The surface covered by this binder was mostly helical, with hydrophobic side chains bordered by charged ones and a loop at one end. It belonged to a type 11 methyltransferase from Verrucomicrobiota, possibly a single domain of the protein. Every structure and outcome here came from computation, and none from an assay.

Target sequence: MATTTKKSTAEKKQASFKGPVLRSEAFARAQSKAKLRVVGPGGLRSLFEEAAKKAAVIPRHRLKENWLYLQTMLRLIGAHERREYRQVSEEDLLWIVTALNYLIDPVDLIPDMAPLVGFVDDAIVVEFVVEKTRKTLEDFMIWETVGVGKIK

Starting minibinder, 89 residues: VDVDEILERAENIKDDKEAIELLKELQEVLKSEKLSRIEMLMLMNTIANISSYIKYKVKRKNAKYMIKKLDKIQDRLIRRFERERRREE

In silico complex, binder last:
């Protein structure tokens, strides 16, 4: 039986928490509230404002490549709220909103006041949602890049 | 040239000289055959930051030159990214 090089120790630790985080009450709550955020008046605007503040305190190295995707989620929600970008399925929009709901939820499995061990659950949720919505986020980045560079 | 450094500099462009240097560096980086998917996304974000600088801060005398250069870089990057994404699917 052939073996391959395993992932780093840090990646194995994050992977071991993935199941518990995705089965958590906090994740279920974030998911169940996503539709209300999308349809409620000012829901996406307040989500954007609250999530942007929380994202700013997450150490960039905790998210690695997903840091870029998280920033993209924020910009997509803002553009969607302003009715500037509507080329996203309801399913993917709800996943993006779920991730952002999780970030702003004050009831975490690992309190944000413990920065040495904090943000592991946030990183797991962001990574999971990126896996669900990668094409949508990348399509938005292309749209955003072309639109800002060419449209006056 | 480190793509992470380019992105970081683009997040706080100080003047037209730095913006023009970033455009030249982007053009050079796109000649490399060893750009990862994430590096290409970082370059898209860099383009967006330079575009914002052109829109709000650039001196009028430099705007046409920079817009022309940015358009070429953008087209090349997007075509490359789409080709790589399609190949990975």
């Amino acid at each position: 039986m052939a073996t391959t090089t395993k992932k780093s120790t840090a990646e194995k630790k994050q992977a071991s928490f993935k199941g518990p985080v995705l089965r958590s009450e906090a994740f279920a709550r974030a998911q169940s509230k996503a539709k209300l955020r999308v349809v409620g008046p000012g829901g996406l605007r307040s989500l954007f404002e609250e999530a942007a503040k929380k994202a700013a305190v997450i150490p960039r190295h905790r998210l690695k490549e997903n840091w870029l995707y998280l920033q993209t989620m924020l910009r997509l929600i803002g553009a969607h709220e302003r009715r500037e970008y509507r080329q996203v399925s309801e399913e993917d929009l709800l996943w993006i909103v779920t991730a952002l709901n999780y970030l702003i939820d004050p009831v975490d499995l690992i309190p944000d006041m413990a920065p040495l061990v904090g943000f592991v659950d946030d990183a797991i949720v962001v990574e999971f949602v990126v896996e669900k919505t990668r094409k949508t986020l990348e399509d938005f980045m292309i749209w955003e890049t072309v639109g800002v560079g060419k449209i006056k | 040239v480190d793509v992470d450094e380019i992105l970081e500099r683009a997040e706080n462009i100080k003047d037209d000289k730095e913006a023009i240097e970033l455009l030249k560096e982007l053009q050079e980086v796109l000649k490399s055959e060893k750009l990862s998917r994430i590096e290409m996304l970082m370059l898209m974000n860099t383009i967006a930051n330079i575009s914002s600088y052109i829109k709000y801060k650039v001196k009028r005398k430099n705007a046409k030159y920079m817009i022309k250069k940015l358009d070429k870089i953008q087209d090349r990057l997007i075509r490359r990214f789409e080709r790589e994404r399609r190949r990975e699917e």

The binder lay mainly with its third and fourth helices against the target's Glu65 to Tyr69 and Glu138 to Val148. Each trial mutated the binder and was compared with the incumbent, the best design up to that point.

In trial 1, isoleucine 38 to glutamate was predicted to be detrimental to binding. On the binder's third helix, Ile38 had rested against the target's Glu65 and Tyr69. Glutamate lost that packing and put a negative charge beside Glu65, so repulsion probably compounded the loss of hydrophobic contact.

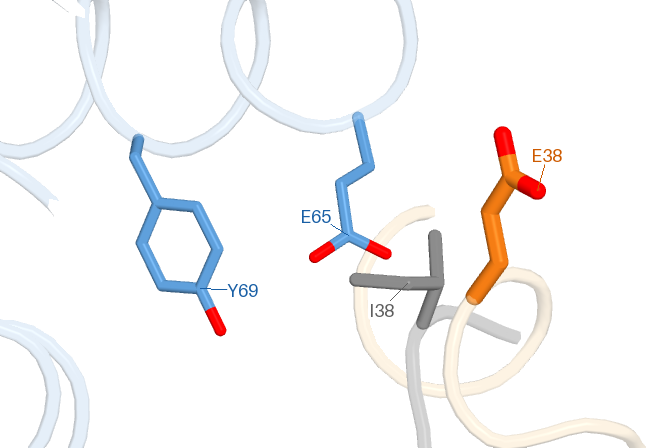
Isoleucine 38 to glutamate near the target's Glu65 and Tyr69, with the old side chain gray, the new one orange and target residues blue. Here and below, any dashes link polar atoms that lie close in one sampled model; the discussion ignores those that don't recur across predictions.

Trial 2 combined leucine 41 to arginine, methionine 44 to alanine, isoleucine 47 to phenylalanine and glutamine 74 to aspartate. The predicted effect was much weaker binding, and no reliable pose emerged. The original residues had covered the target's Tyr69, Glu138, Met141, Ile142 and Thr145. Added charges and altered sizes may have spoiled that fit.

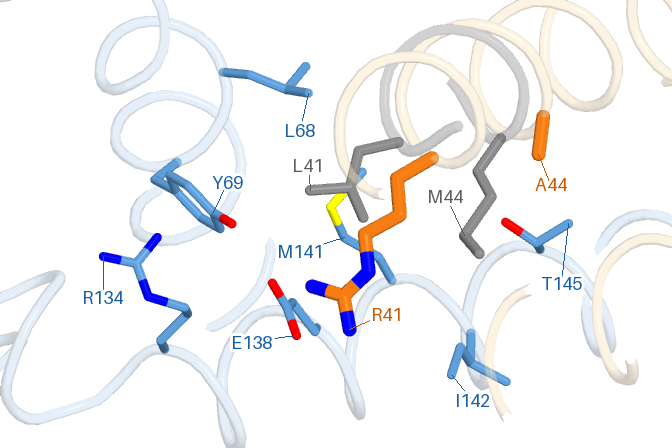
Leucine 41 to arginine and methionine 44 to alanine, overlaid on the earlier pose near the target's Tyr69, Met141 and Ile142.

In trial 3, the binder bearing leucine 7 to lysine and leucine 41 to glutamate was expected to stick far worse than the incumbent. It could not be placed with confidence. Leu7 had only grazed the target's Arg60, whereas Leu41 had nestled among Tyr69, Glu138 and Met141, making an acid beside Glu138 the likelier culprit.

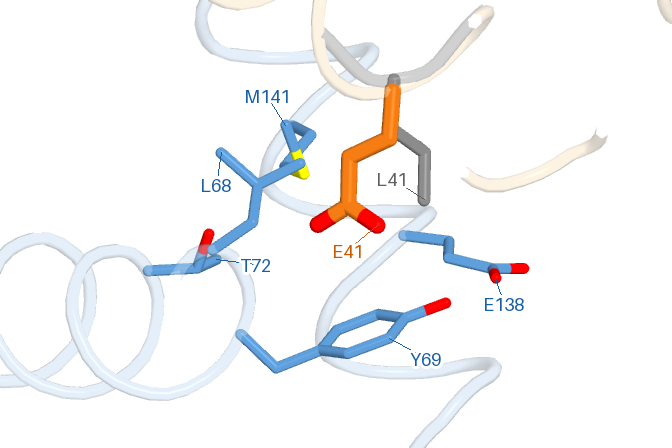
Leucine 41 to glutamate, overlaid on the earlier pose near the target's Tyr69, Glu138 and Met141.

With glutamine 74 to arginine in place in trial 4, predicted binding was stronger than for the incumbent. Both side chains leaned from the fourth helix onto the target's Thr145, and no new salt bridge appeared, so the contacts did not explain the gain. This variant became the incumbent.

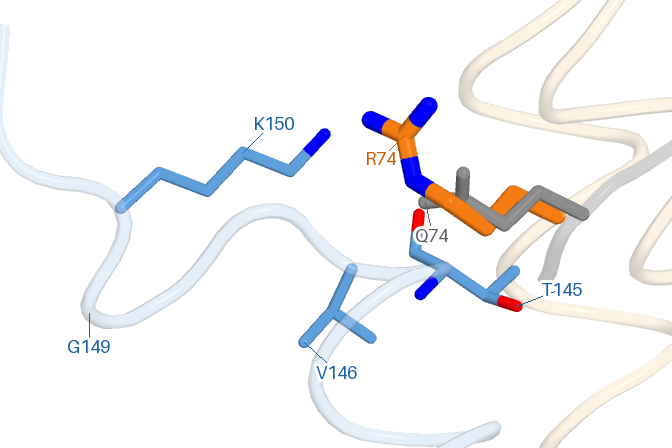
Glutamine 74 to arginine beside the target's Thr145 and Val146.

In trial 5, leucine 41 to tryptophan, methionine 44 to leucine, asparagine 45 to glutamine and isoleucine 78 to tyrosine were together predicted to be highly detrimental. The complex had no dependable pose. Leu41 had fitted against the target's Leu68, Tyr69, Glu138 and Met141, and Ile78 against Ile142, Thr145 and Val146. Large rings may have crowded both sites.

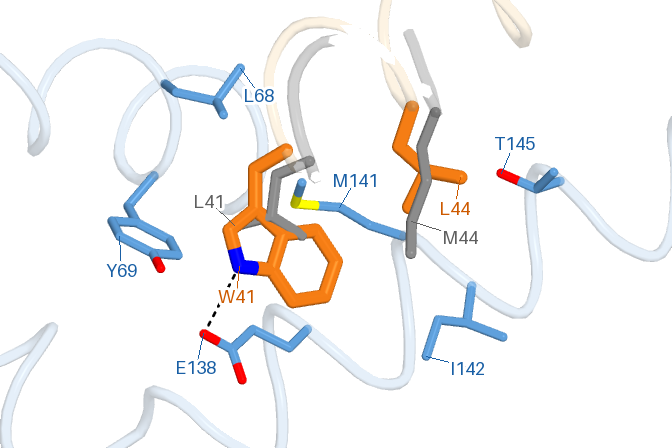
Leucine 41 to tryptophan and methionine 44 to leucine near the target's Tyr69, Met141 and Ile142.

Trial 6 paired methionine 42 to aspartate with methionine 44 to arginine. Their computed effect was much weaker binding, with the placement uncertain. Met42 had only brushed the target's Leu68, but Met44 had covered Met141, Ile142 and Thr145. Burying a charge against that largely nonpolar patch was probably costly.

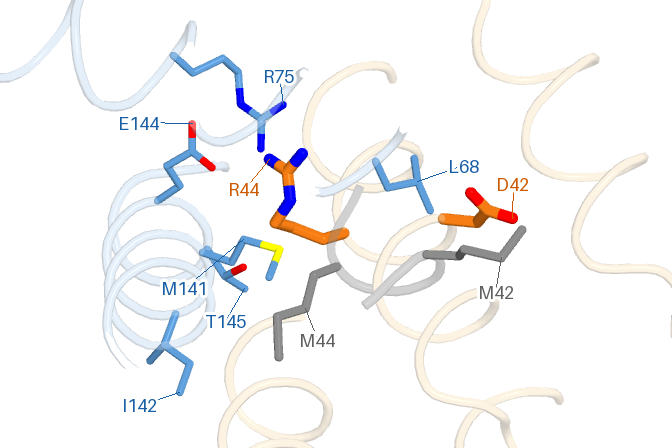
Methionine 44 to arginine and methionine 42 to aspartate near the target's Leu68, Met141 and Thr145.

In trial 7, the binder bearing glutamate 28 to serine, glutamate 39 to aspartate, methionine 44 to leucine and arginine 74 to valine was expected to stick far worse than the incumbent. Positions 28 and 39 made no lasting target contact. Val74 still met the target's Thr145, but Leu44 no longer reached Ile142, and the binder's Leu41 slipped from Leu68 and Glu138. The loss could not be assigned to one mutation.

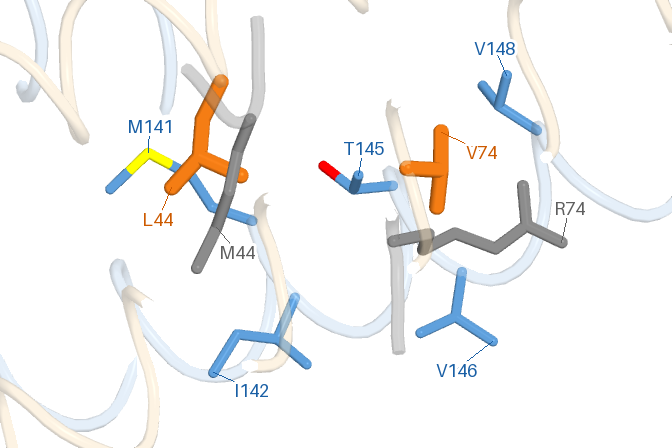
Arginine 74 to valine and methionine 44 to leucine near the target's Met141, Ile142 and Thr145.

With isoleucine 78 to valine and phenylalanine 81 to tyrosine in trial 8, predicted binding was weaker than for the incumbent. The shorter Val78 lost the target's Ile142. Tyr81 kept Ile142 and formed a hydrogen bond to Glu138, but the binder's Arg85 lost its salt bridge there, and its Leu41 left Leu68 and Tyr69. The new bond apparently did not repay these losses.

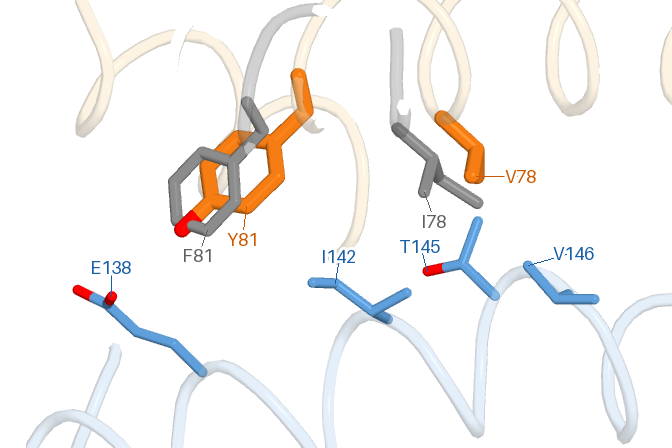
Isoleucine 78 to valine and phenylalanine 81 to tyrosine beside the target's Glu138 and Ile142.

In trial 9, arginine 37 to methionine, arginine 74 to glutamine, isoleucine 78 to threonine and phenylalanine 81 to glutamate were predicted to be highly detrimental. No trustworthy pose remained. The set removed Arg37's salt bridge to the target's Glu138, put an acid where Phe81 had met that same glutamate, and withdrew hydrophobic cover from Ile142. Any of these could have contributed.

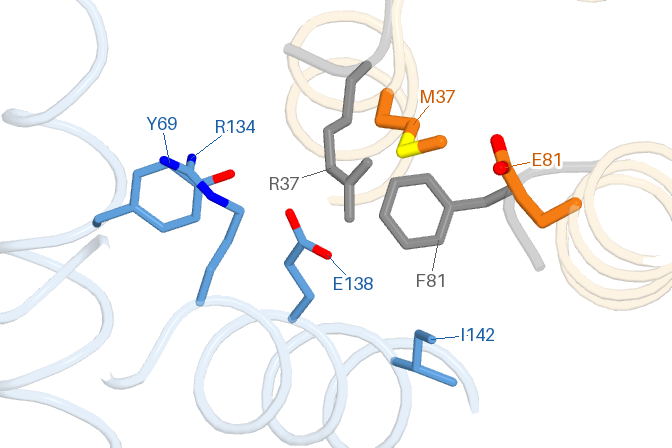
Arginine 37 to methionine and phenylalanine 81 to glutamate, overlaid on the earlier pose near the target's Glu138 and Ile142.

Trial 10 brought leucine 41 to asparagine, methionine 42 to tyrosine, glutamate 82 to tyrosine and arginine 85 to glutamine. The modelled effect was much weaker binding, without a convincing pose. Positions 42 and 82 had been marginal. More plausible causes were a polar amide replacing Leu41 and the removal of Arg85, which had formed salt bridges with the target's Glu138 and Asp139.

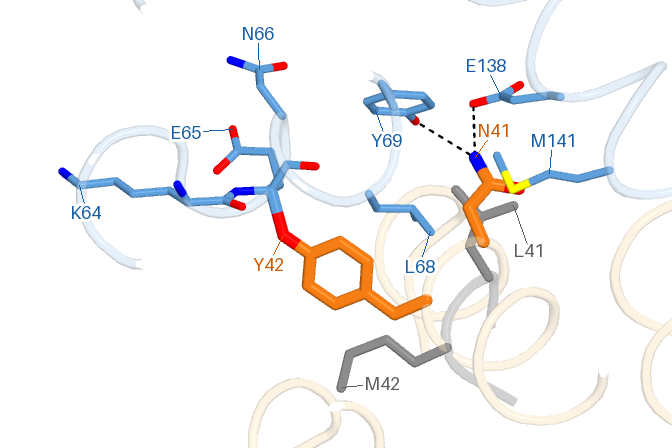
Leucine 41 to asparagine and methionine 42 to tyrosine near the target's Leu68, Tyr69 and Met141.

In trial 11, the binder bearing leucine 41 to valine, methionine 42 to phenylalanine, arginine 74 to glutamate and phenylalanine 81 to tryptophan was expected to stick far worse than the incumbent. Its position was unresolved. Valine may have been too short to span the target's Tyr69 and Met141, or tryptophan too broad for the site beside Glu138 and Ile142.

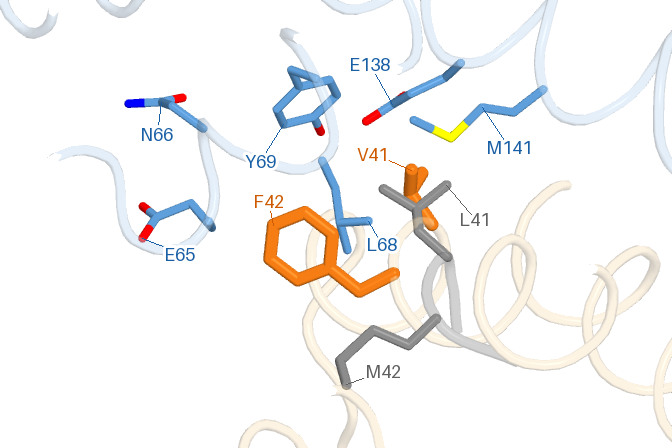
Leucine 41 to valine and methionine 42 to phenylalanine near the target's Leu68, Tyr69 and Met141.

With arginine 37 to glutamine, isoleucine 38 to threonine, methionine 44 to lysine and isoleucine 78 to valine in trial 12, predicted binding was far weaker than for the incumbent. No credible pose was found. Losing the charge paired with the target's Glu138, while placing one against Met141 and Ile142, probably suited neither site.

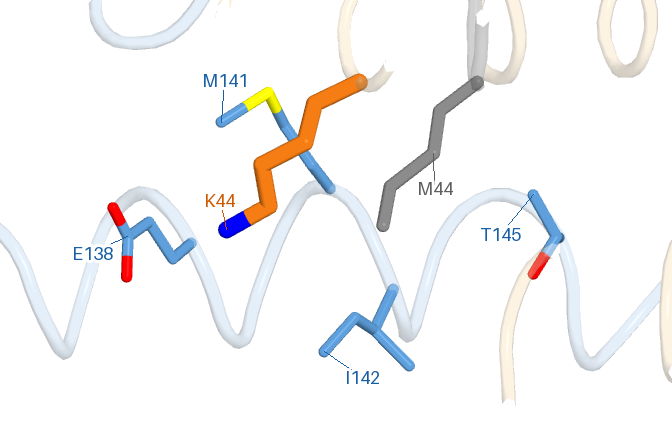
Methionine 44 to lysine near the target's Met141, Ile142 and Thr145.

In trial 13, methionine 44 to leucine, serine 51 to lysine, leucine 70 to tyrosine and arginine 74 to alanine were together predicted to be beneficial. Ser51 had lacked a steady contact in the incumbent, whereas Lys51 lay against the target's Val148 and hydrogen-bonded to the backbone of Thr145 and Val146. Lysine's amine suits the exposed carbonyls at a helix end, a plausible but unisolated source of the gain.

Leu44 gave up the target's Met141 and Ile142 but held Thr145, adding a backbone hydrogen bond. Ala74 scarcely reached Thr145, and Tyr70 made no steady contact. All four mutations passed into the new incumbent.

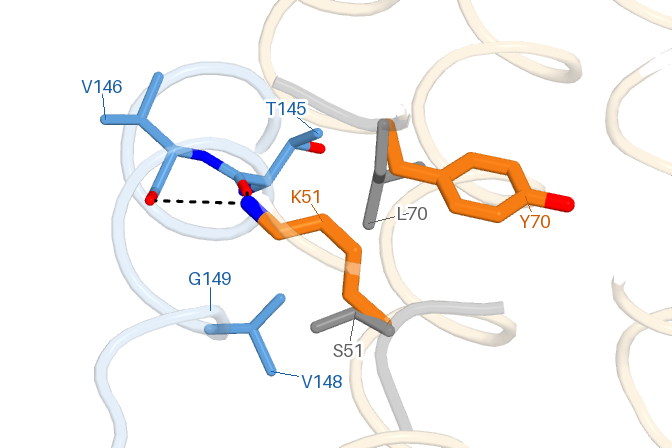
Serine 51 to lysine and leucine 70 to tyrosine near the target's Thr145, Val146 and Val148.

Trial 14 paired methionine 42 to glutamine with glutamate 84 to tyrosine. The predicted effect was stronger binding. Position 42 still only skimmed the target's Leu68, and position 84 had no steady partner. The binder's Ile38 regained Tyr69 while its Asn45 lost Leu68, which offered no clear explanation. Both mutations were carried forward.

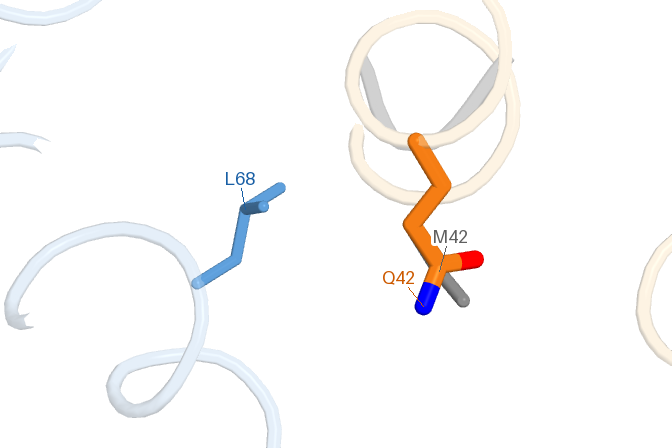
Methionine 42 to glutamine beside the target's Leu68.

In trial 15, the binder bearing isoleucine 38 to leucine, lysine 51 to arginine, lysine 55 to glutamine and isoleucine 67 to leucine was expected to stick far worse than the incumbent. Leu38 lost the target's Tyr69. Arg51 lay on Gly147 without lysine's backbone hydrogen bonds, by then to Thr145 and Val148, and positions 55 and 67 both let go of Gly149. Even these fairly conservative mutations seemed to loosen both ends of the interface.

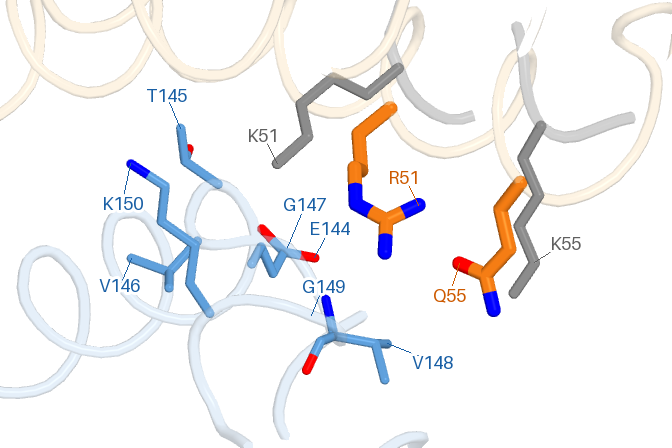
Lysine 51 to arginine and lysine 55 to glutamine near the target's Thr145, Gly147, Val148 and Gly149.

With leucine 41 to tyrosine, serine 52 to isoleucine, lysine 55 to methionine and arginine 85 to aspartate in trial 16, predicted binding was far weaker than for the incumbent. Ile52 and Met55 gained packing on the target's Val148. However, Tyr41 traded Tyr69 for Ile142, and Asp85 forfeited the salt bridges to Glu138 and Asp139, which probably outweighed those gains.

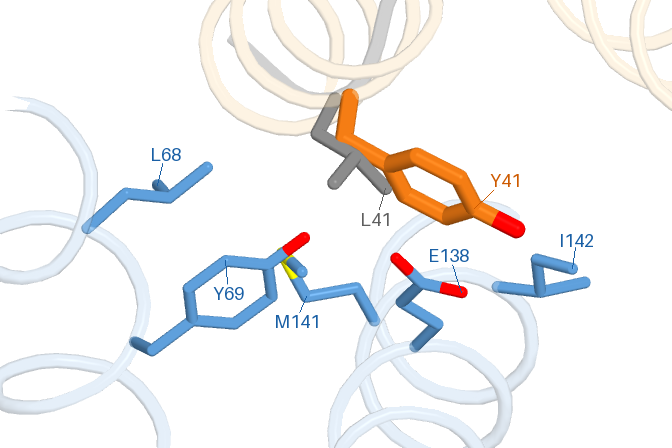
Leucine 41 to tyrosine among the target's Tyr69, Glu138, Met141 and Ile142.

The best design was therefore that of trial 14, with a confidently modelled interface and far stronger predicted binding than the start. It carried Gln42, Leu44, Lys51, Tyr70, Ala74 and Tyr84.

Final sequence: VDVDEILERAENIKDDKEAIELLKELQEVLKSEKLSRIEMLQLLNTIANIKSYIKYKVKRKNAKYMIKKYDKIADRLIRRFERYRRREE

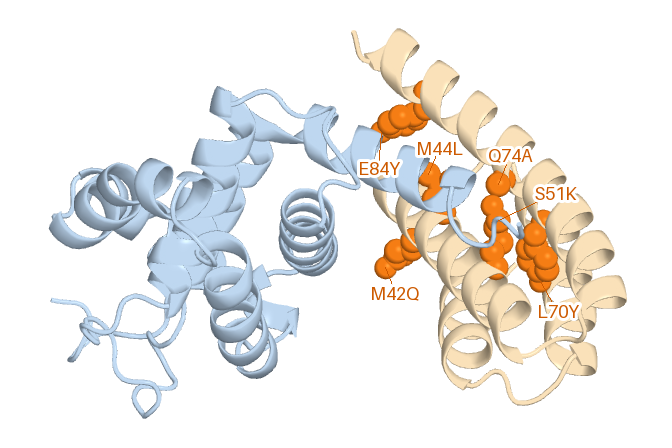
The final complex, with the target pale blue, the binder pale orange and side chains that differ from the start as orange spheres.

Overall, the predictions favored a hydrophobic center on the binder: Ile38 against the target's Glu65 and Tyr69, Leu41 between Tyr69 and Met141, Ile78 and Phe81 on Ile142, and Leu44, Ile47 and Ala48 around Thr145. At the edges, they favored Arg37 and Arg85 facing the acidic Glu138 and Asp139, and Lys51 reaching the backbone near Thr145 and Val148, with Lys55 and Ile67 against Gly149. Position 74 accommodated arginine or, with other mutations, alanine.

They disfavored an acid at position 38 and, less certainly because mutations came in groups, a charge at 44, any tested replacement of Leu41, smaller residues at 78, and loss of either flanking arginine.